Scientist: The target is a DUF192 domain-containing protein from Aeromicrobium: MTRLIVDGRDVAPVEIADTARSRRRGLLGRDGIDGALWLRPCRHVHGLRMRFDLDIAHVTRSGHVIAVDVLRRNRLGSFQRGTASIIEAERGAFEQWGLVAGSHVAAEPAS

The starting nanobody, numbered sequentially along its chain, is: EVQLVESGGGQVETGGSLRLSCQASGSTSDLILMAWFRQRPGKEREFVATILLDGDFTTYGSSVKGRFTISRDNAKSTVYLQMNSLKPEDTAVYYCYAASEMNESWGQGTQVTVSS

In silico complex, binder last:
Amino acid sequence: MTRLIVDGRDVAPVEIADTARSRRRGLLGRDGIDGALWLRPCRHVHGLRMRFDLDIAHVTRSGHVIAVDVLRRNRLGSFQRGTASIIEAERGAFEQWGLVAGSHVAAEPAS
Amino acid sequence: EVQLVESGGGQVETGGSLRLSCQASGSTSDLILMAWFRQRPGKEREFVATILLDGDFTTYGSSVKGRFTISRDNAKSTVYLQMNSLKPEDTAVYYCYAASEMNESWGQGTQVTVSS
């Protein structure tokens, strides 16, 4: 079981999508997610065919959050310079976790 | 790298129709979607329509829904924008857009002018 770490704090479960199939699937067909989905490598996401709105974070190779945004259903995301991976969660989750531009993020096994 | 070439722009009277084409070439196998954007005089570039290349799901900007249709051929290299019931407000440079998980590409744009 993998956990999302934000600025050294364990905040939520995280699913890792690191195969082409899992990244293309994303959260399609779901009505929500407990925690986050971390897509890597990935520099662009979209909300087409999604059933709910997302918080998205653009993350560098070193785990630095460059930008956060809300991705509405059936909208396209934007590209950000320096993105190596993207974290997705239900809209509003990042506020609860304190995940903002400038945060450091990691994925760690549960202890 | 993906290159995009638009065609089909021109001048048309209010109420008329035009069909834009965009041909993609280069490393197209990783593309996830193609789209059209436009830039009206004095405005920022705005979303018009998009199509997912896996399953052909489409969505539209509110100002064009019901009048414009995005489609593609089976080769996945060409998308079209059928523009019906054109209004002077549709006068713009129309840009083809393509994206993968890692990269995006823009066309150079094609002018559409709708006269009253």

Colleague: All structures and binding outcomes here are computed, not measured.

Scientist: What happens with L33I in CDR1 and S100G in CDR3?

Colleague: The design ranks far worse. L33 rests against target H46 and L76, while S100 only grazes target H44 and F79. The variant has no reliable pose, so neither mutation can be singled out.

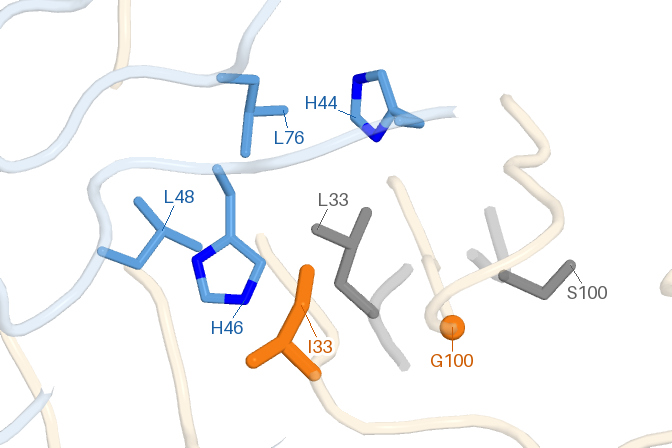
L33I and S100G near target H44, H46, L48 and L76, with old side chains gray, new ones orange and target residues blue. The close-ups each come from a single predicted structure, whose polar contacts are dashed; the text follows the consensus of the predictions, so the two can differ.

Scientist: And F57M in CDR2 with Y97F in CDR3?

Colleague: This pair also ranks far worse. F57 lies against target L48, R49 and N74, and Y97 brushes target H44, L76 and F79. Losing the flat ring at 57 may matter, but the new pose is too uncertain to tell.

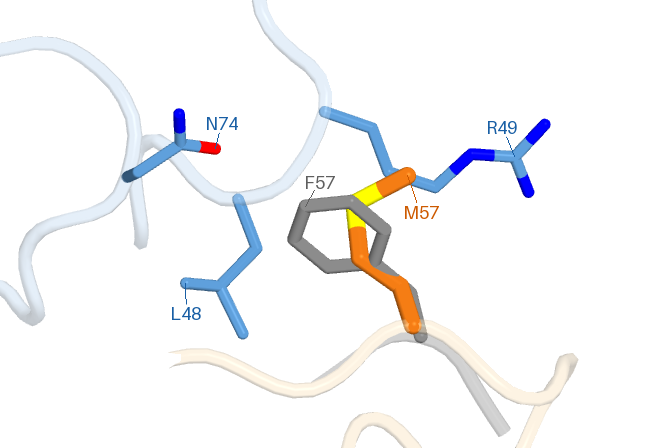
F57M laid onto the earlier pose, beside target L48, R49 and N74.

Scientist: What about A99M, S100T and E104Q, all in CDR3?

Colleague: They rank about level with the start, which remains the current lead. M99 reaches target H44 and H46, where alanine made little contact. Q104 adds H44 to its contact with target F79, and T100 stays peripheral. Binder F47 and T50 lose target L76, perhaps offsetting the gains.

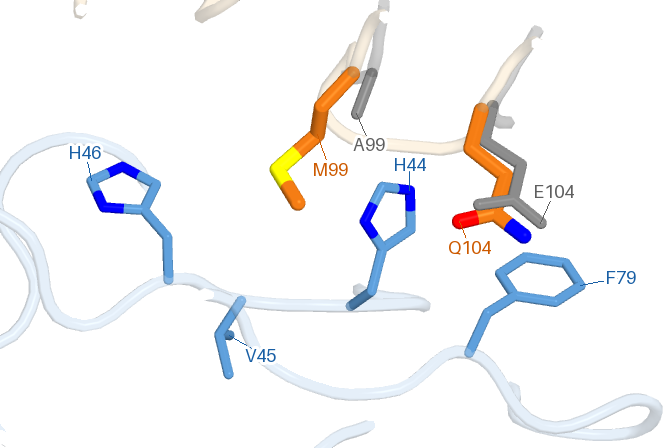
A99M and E104Q with target H44, V45, H46 and F79.

Scientist: How does L52P in CDR2 fare with Y97F and A99S?

Colleague: It is predicted to bind far worse, with no dependable pose. L52 sits against target H46, L48 and R49, while the other two positions touch only lightly. Proline could remove that packing and distort the backbone, though its effect isn't isolated.

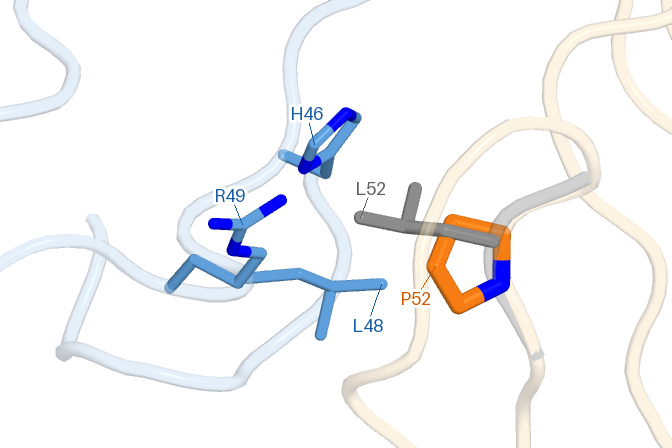
L52P laid onto the earlier pose, near target H46, L48 and R49.

Scientist: What do F57Y and the CDR3 mutation E101D do?

Colleague: The design ranks better and becomes the current lead. Y57 keeps the ring's contacts and gains a hydrogen bond to target N74, presumably through its hydroxyl. The shorter D101 stops packing against target R23 but keeps the salt bridge to it, along with backbone hydrogen bonds to target R43 and H44. Either mutation could be responsible.

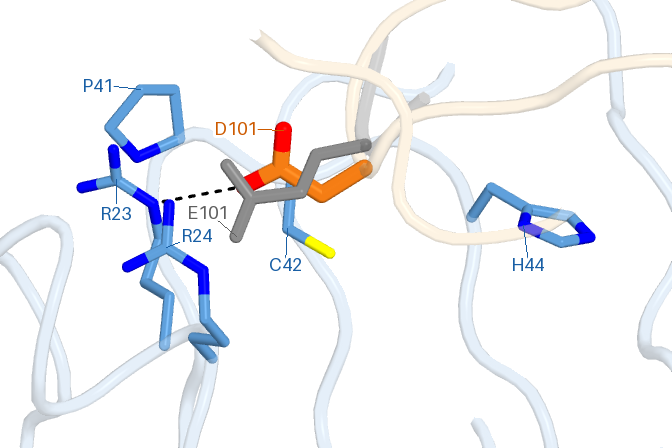
E101D with target R23, R24, P41, C42 and H44.

Scientist: Building on that, what about L31D in CDR1 with E104Q?

Colleague: It ranks far worse than the current lead and yields no trustworthy pose. L31 has no stable target contact, and E104 leans on target F79. Since E104Q appeared earlier without an overall loss, L31D is the likelier cause, though the contacts don't show why.

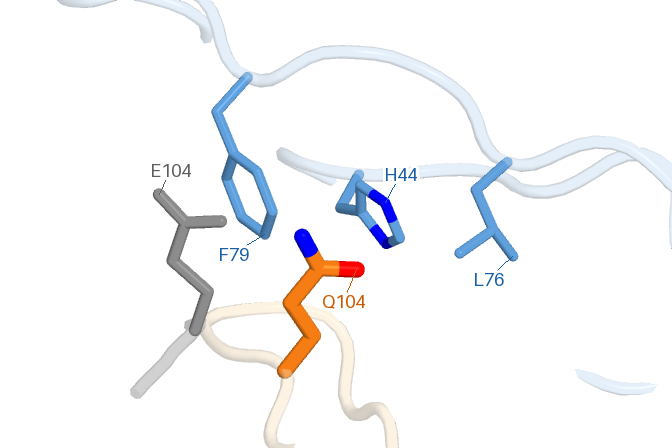
E104Q near target H44, L76 and F79.

Scientist: And G55D in CDR2 with A99M and E104Q?

Colleague: This design is predicted to bind better and takes over as the current lead. Glycine made no lasting contact, whereas D55 forms a salt bridge with target R49. M99 extends along target H44, V45 and H46, and Q104 shifts from target F79 to H44. The added charge pair plausibly helps, but the three share the credit.

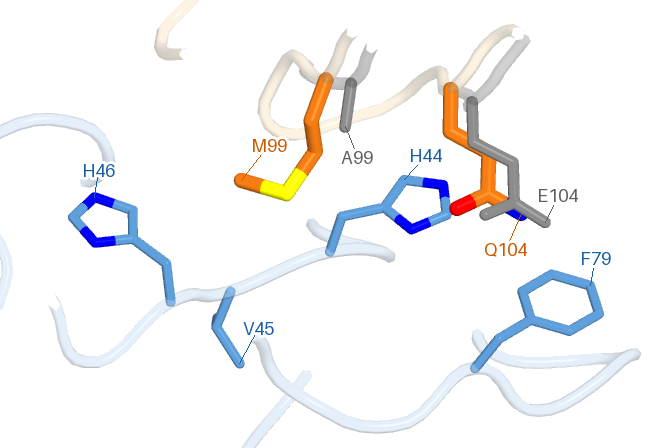
A99M and E104Q beside target H44, V45, H46 and F79.

Scientist: What does S100D do alone?

Colleague: It ranks far worse. Both side chains merely skim target H44, and binder Q104 even regains target F79, so the contacts don't explain it. Another negative charge beside binder D101 might unsettle the loop.

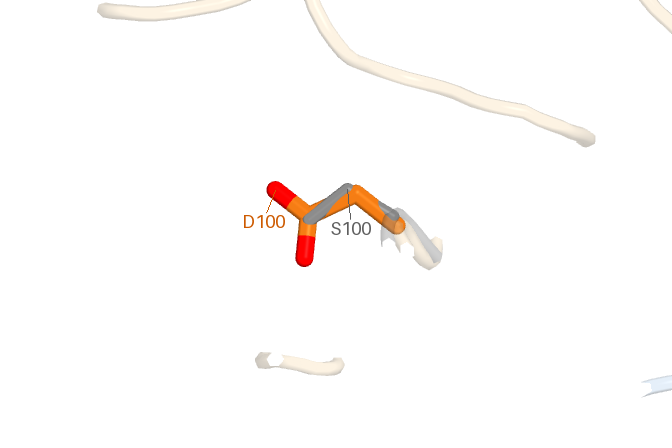
S100D, with no target residue close enough to be drawn.

Scientist: How about D30Q and I32L in CDR1, plus Y57H?

Colleague: Together they rank far worse. Position 30 remains marginal to target R24, and L32 presses on R24 more than isoleucine did. H57 keeps target R49 but loses L48 and N74, including the hydrogen bond. The smaller ring may be unable to span that patch.

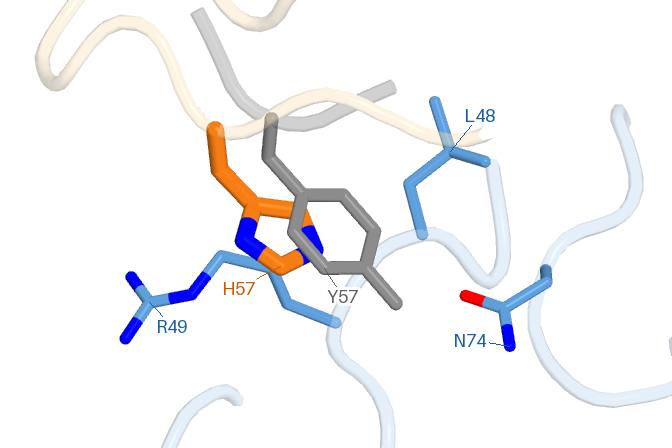
Y57H with target L48, R49 and N74.

Scientist: What comes of D55E, M99Q and D101Q?

Colleague: The design is predicted to bind worse. E55 preserves the salt bridge to target R49, but the more polar Q99 keeps only target H44, losing V45 and H46. Q101 retains the backbone bonds and touches target R23, with a neutral hydrogen bond replacing the salt bridge. Either CDR3 loss could contribute.

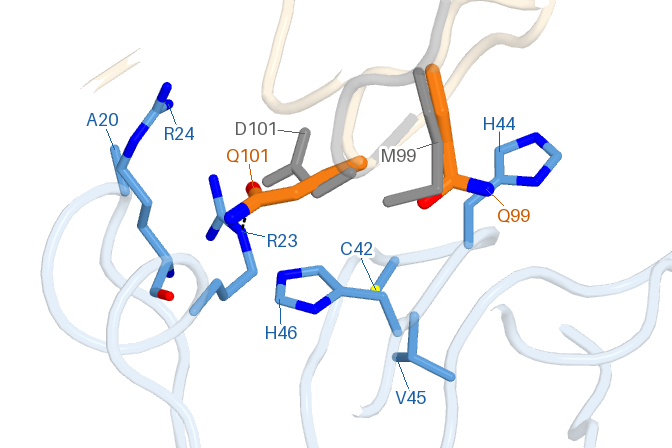
D101Q and M99Q with target residues including R23, H44, V45 and H46.

Scientist: And L52A, Y57F and T59R, all in CDR2?

Colleague: That combination ranks far worse. A52 loses target L48 and scarcely reaches R49, while F57 loses L48 and N74. Where threonine touched N74, R59 hydrogen-bonds to it and to the backbone of target L48 and M50, but brings positive charge near target R73. Binder L33 also shifts from target L76 to L48 and R49. Lost packing and repulsion may outweigh the new bonds.

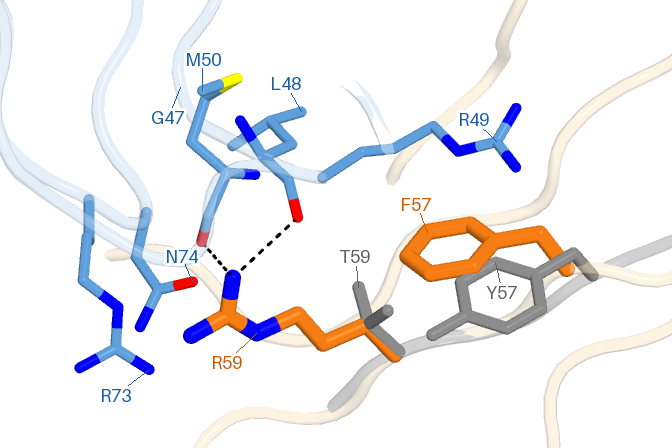
T59R and Y57F near target L48, R49, M50, R73 and N74, with the old binder laid onto the new pose.

Scientist: What about L33F with D55Y?

Colleague: They are predicted to bind far worse. F33 adds target L48 to H46 and L76. Y55 lies against target L28 and R49 but cannot form the salt bridge. The extra contact may not repay that loss, or phenylalanine may be too bulky.

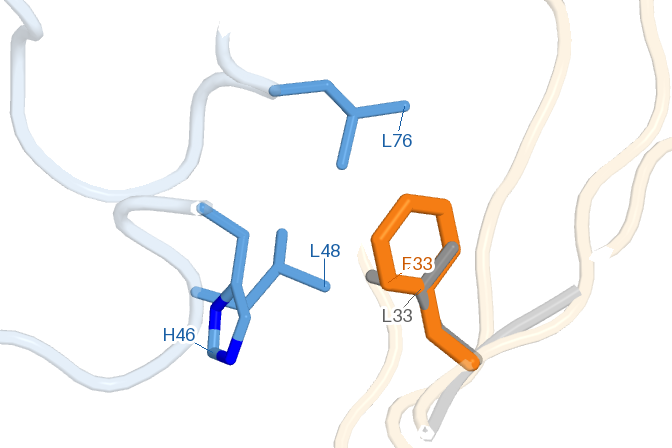
L33F with target H46, L48 and L76.

Scientist: How do I32V and S100T compare with the current lead?

Colleague: They rank worse. Position 32 still just brushes target R24 and H46, and position 100 target H44, so the contacts offer no explanation.

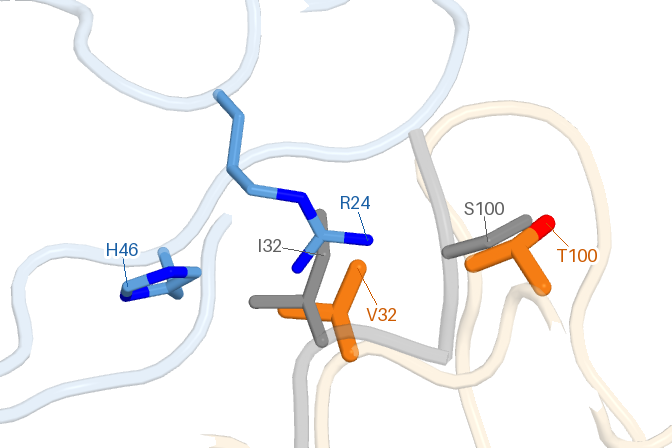
I32V and S100T, with target R24 and H46.

Scientist: And D55W with M102K in CDR3?

Colleague: The pair ranks far worse, and no pose is convincing. Tryptophan removes the charge that pairs with target R49. M102 nestles against target P41, C42 and R43, where lysine could be repelled by the arginine. Both are plausible causes.

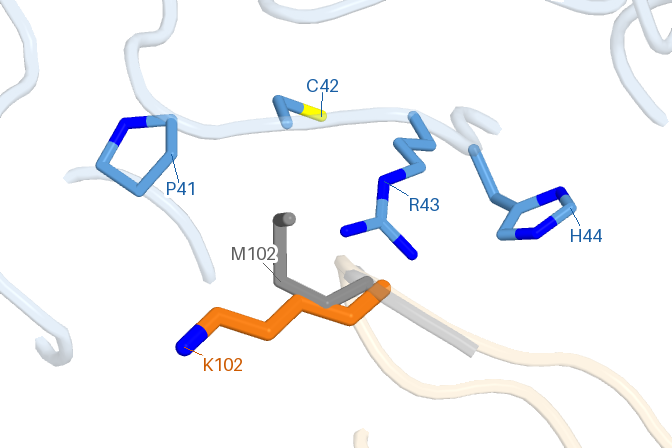
M102K near target P41, C42, R43 and H44.

Scientist: What happens with I32V, L33F and the CDR2 mutation D54E?

Colleague: The design is predicted to bind far worse, again without a reliable pose. In the current lead, I32 and D54 lightly touch target R24, while L33 meets target H46 and L76. Both designs with F33 suffer, hinting at crowding, but each carries other mutations.

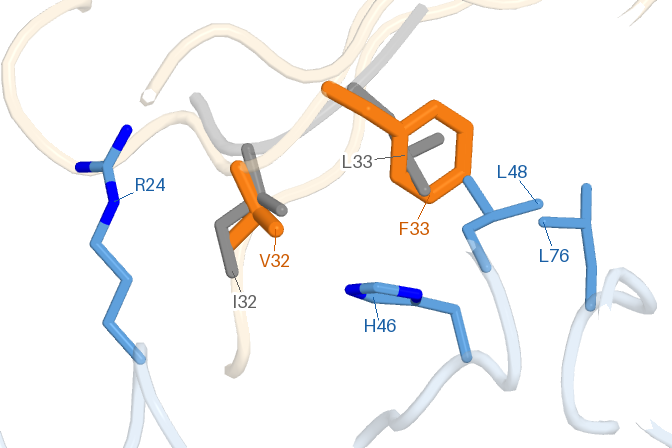
L33F and I32V near target R24, H46, L48 and L76.

Scientist: What about L33V alone?

Colleague: It ranks better and becomes the current lead. Valine keeps target H46 and L76 and adds L48. Binder T50 gains target L76 and binder F47 meets target R75, although binder M99 loses H46. A smaller side chain may let the surfaces settle closer, consistent with the poorer designs carrying isoleucine or phenylalanine here.

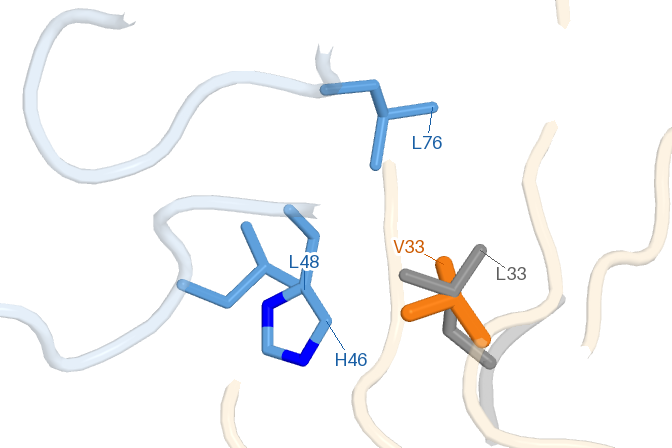
L33V with target H46, L48 and L76.

Scientist: Which design is best overall?

Colleague: That one, combining L33V, G55D, F57Y, A99M, E101D and E104Q. It ranks far better than the start and has a confident predicted interface: EVQLVESGGGQVETGGSLRLSCQASGSTSDLIVMAWFRQRPGKEREFVATILLDDDYTTYGSSVKGRFTISRDNAKSTVYLQMNSLKPEDTAVYYCYAMSDMNQSWGQGTQVTVSS

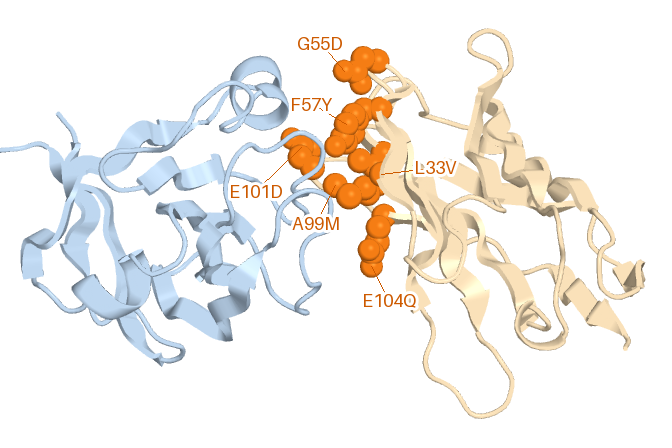
The final complex, with the target pale blue, the binder pale orange and side chains that differ from the start as orange spheres.

Scientist: So what does this target want from a binder?

Colleague: The predictions favor nonpolar packing on its loops and acidic partners for its arginines. Binder V33, F37, T50, L52 and Y97 cover the patch around target L48 and L76, with a small side chain preferred at 33. Binder Y57 spans target L48, R49 and N74 and supplies a hydrogen bond. Binder D54, D55 and D101 pair with target R24, R49 and R23, respectively.

In CDR3, the predictions favor the backbone of 101 bonding to target R43 and H44, flanked by methionines at 99 and 102, with Q104 against target H44 and F79. Acid doesn't suit every position: aspartate at 100 is clearly disfavored. On weaker evidence from combined mutations, avoid bulk at 33, aspartate at 31, alanine or proline at 52, losing the acid at 55 or 101, smaller side chains at 57, and positive charge at 59 or 102.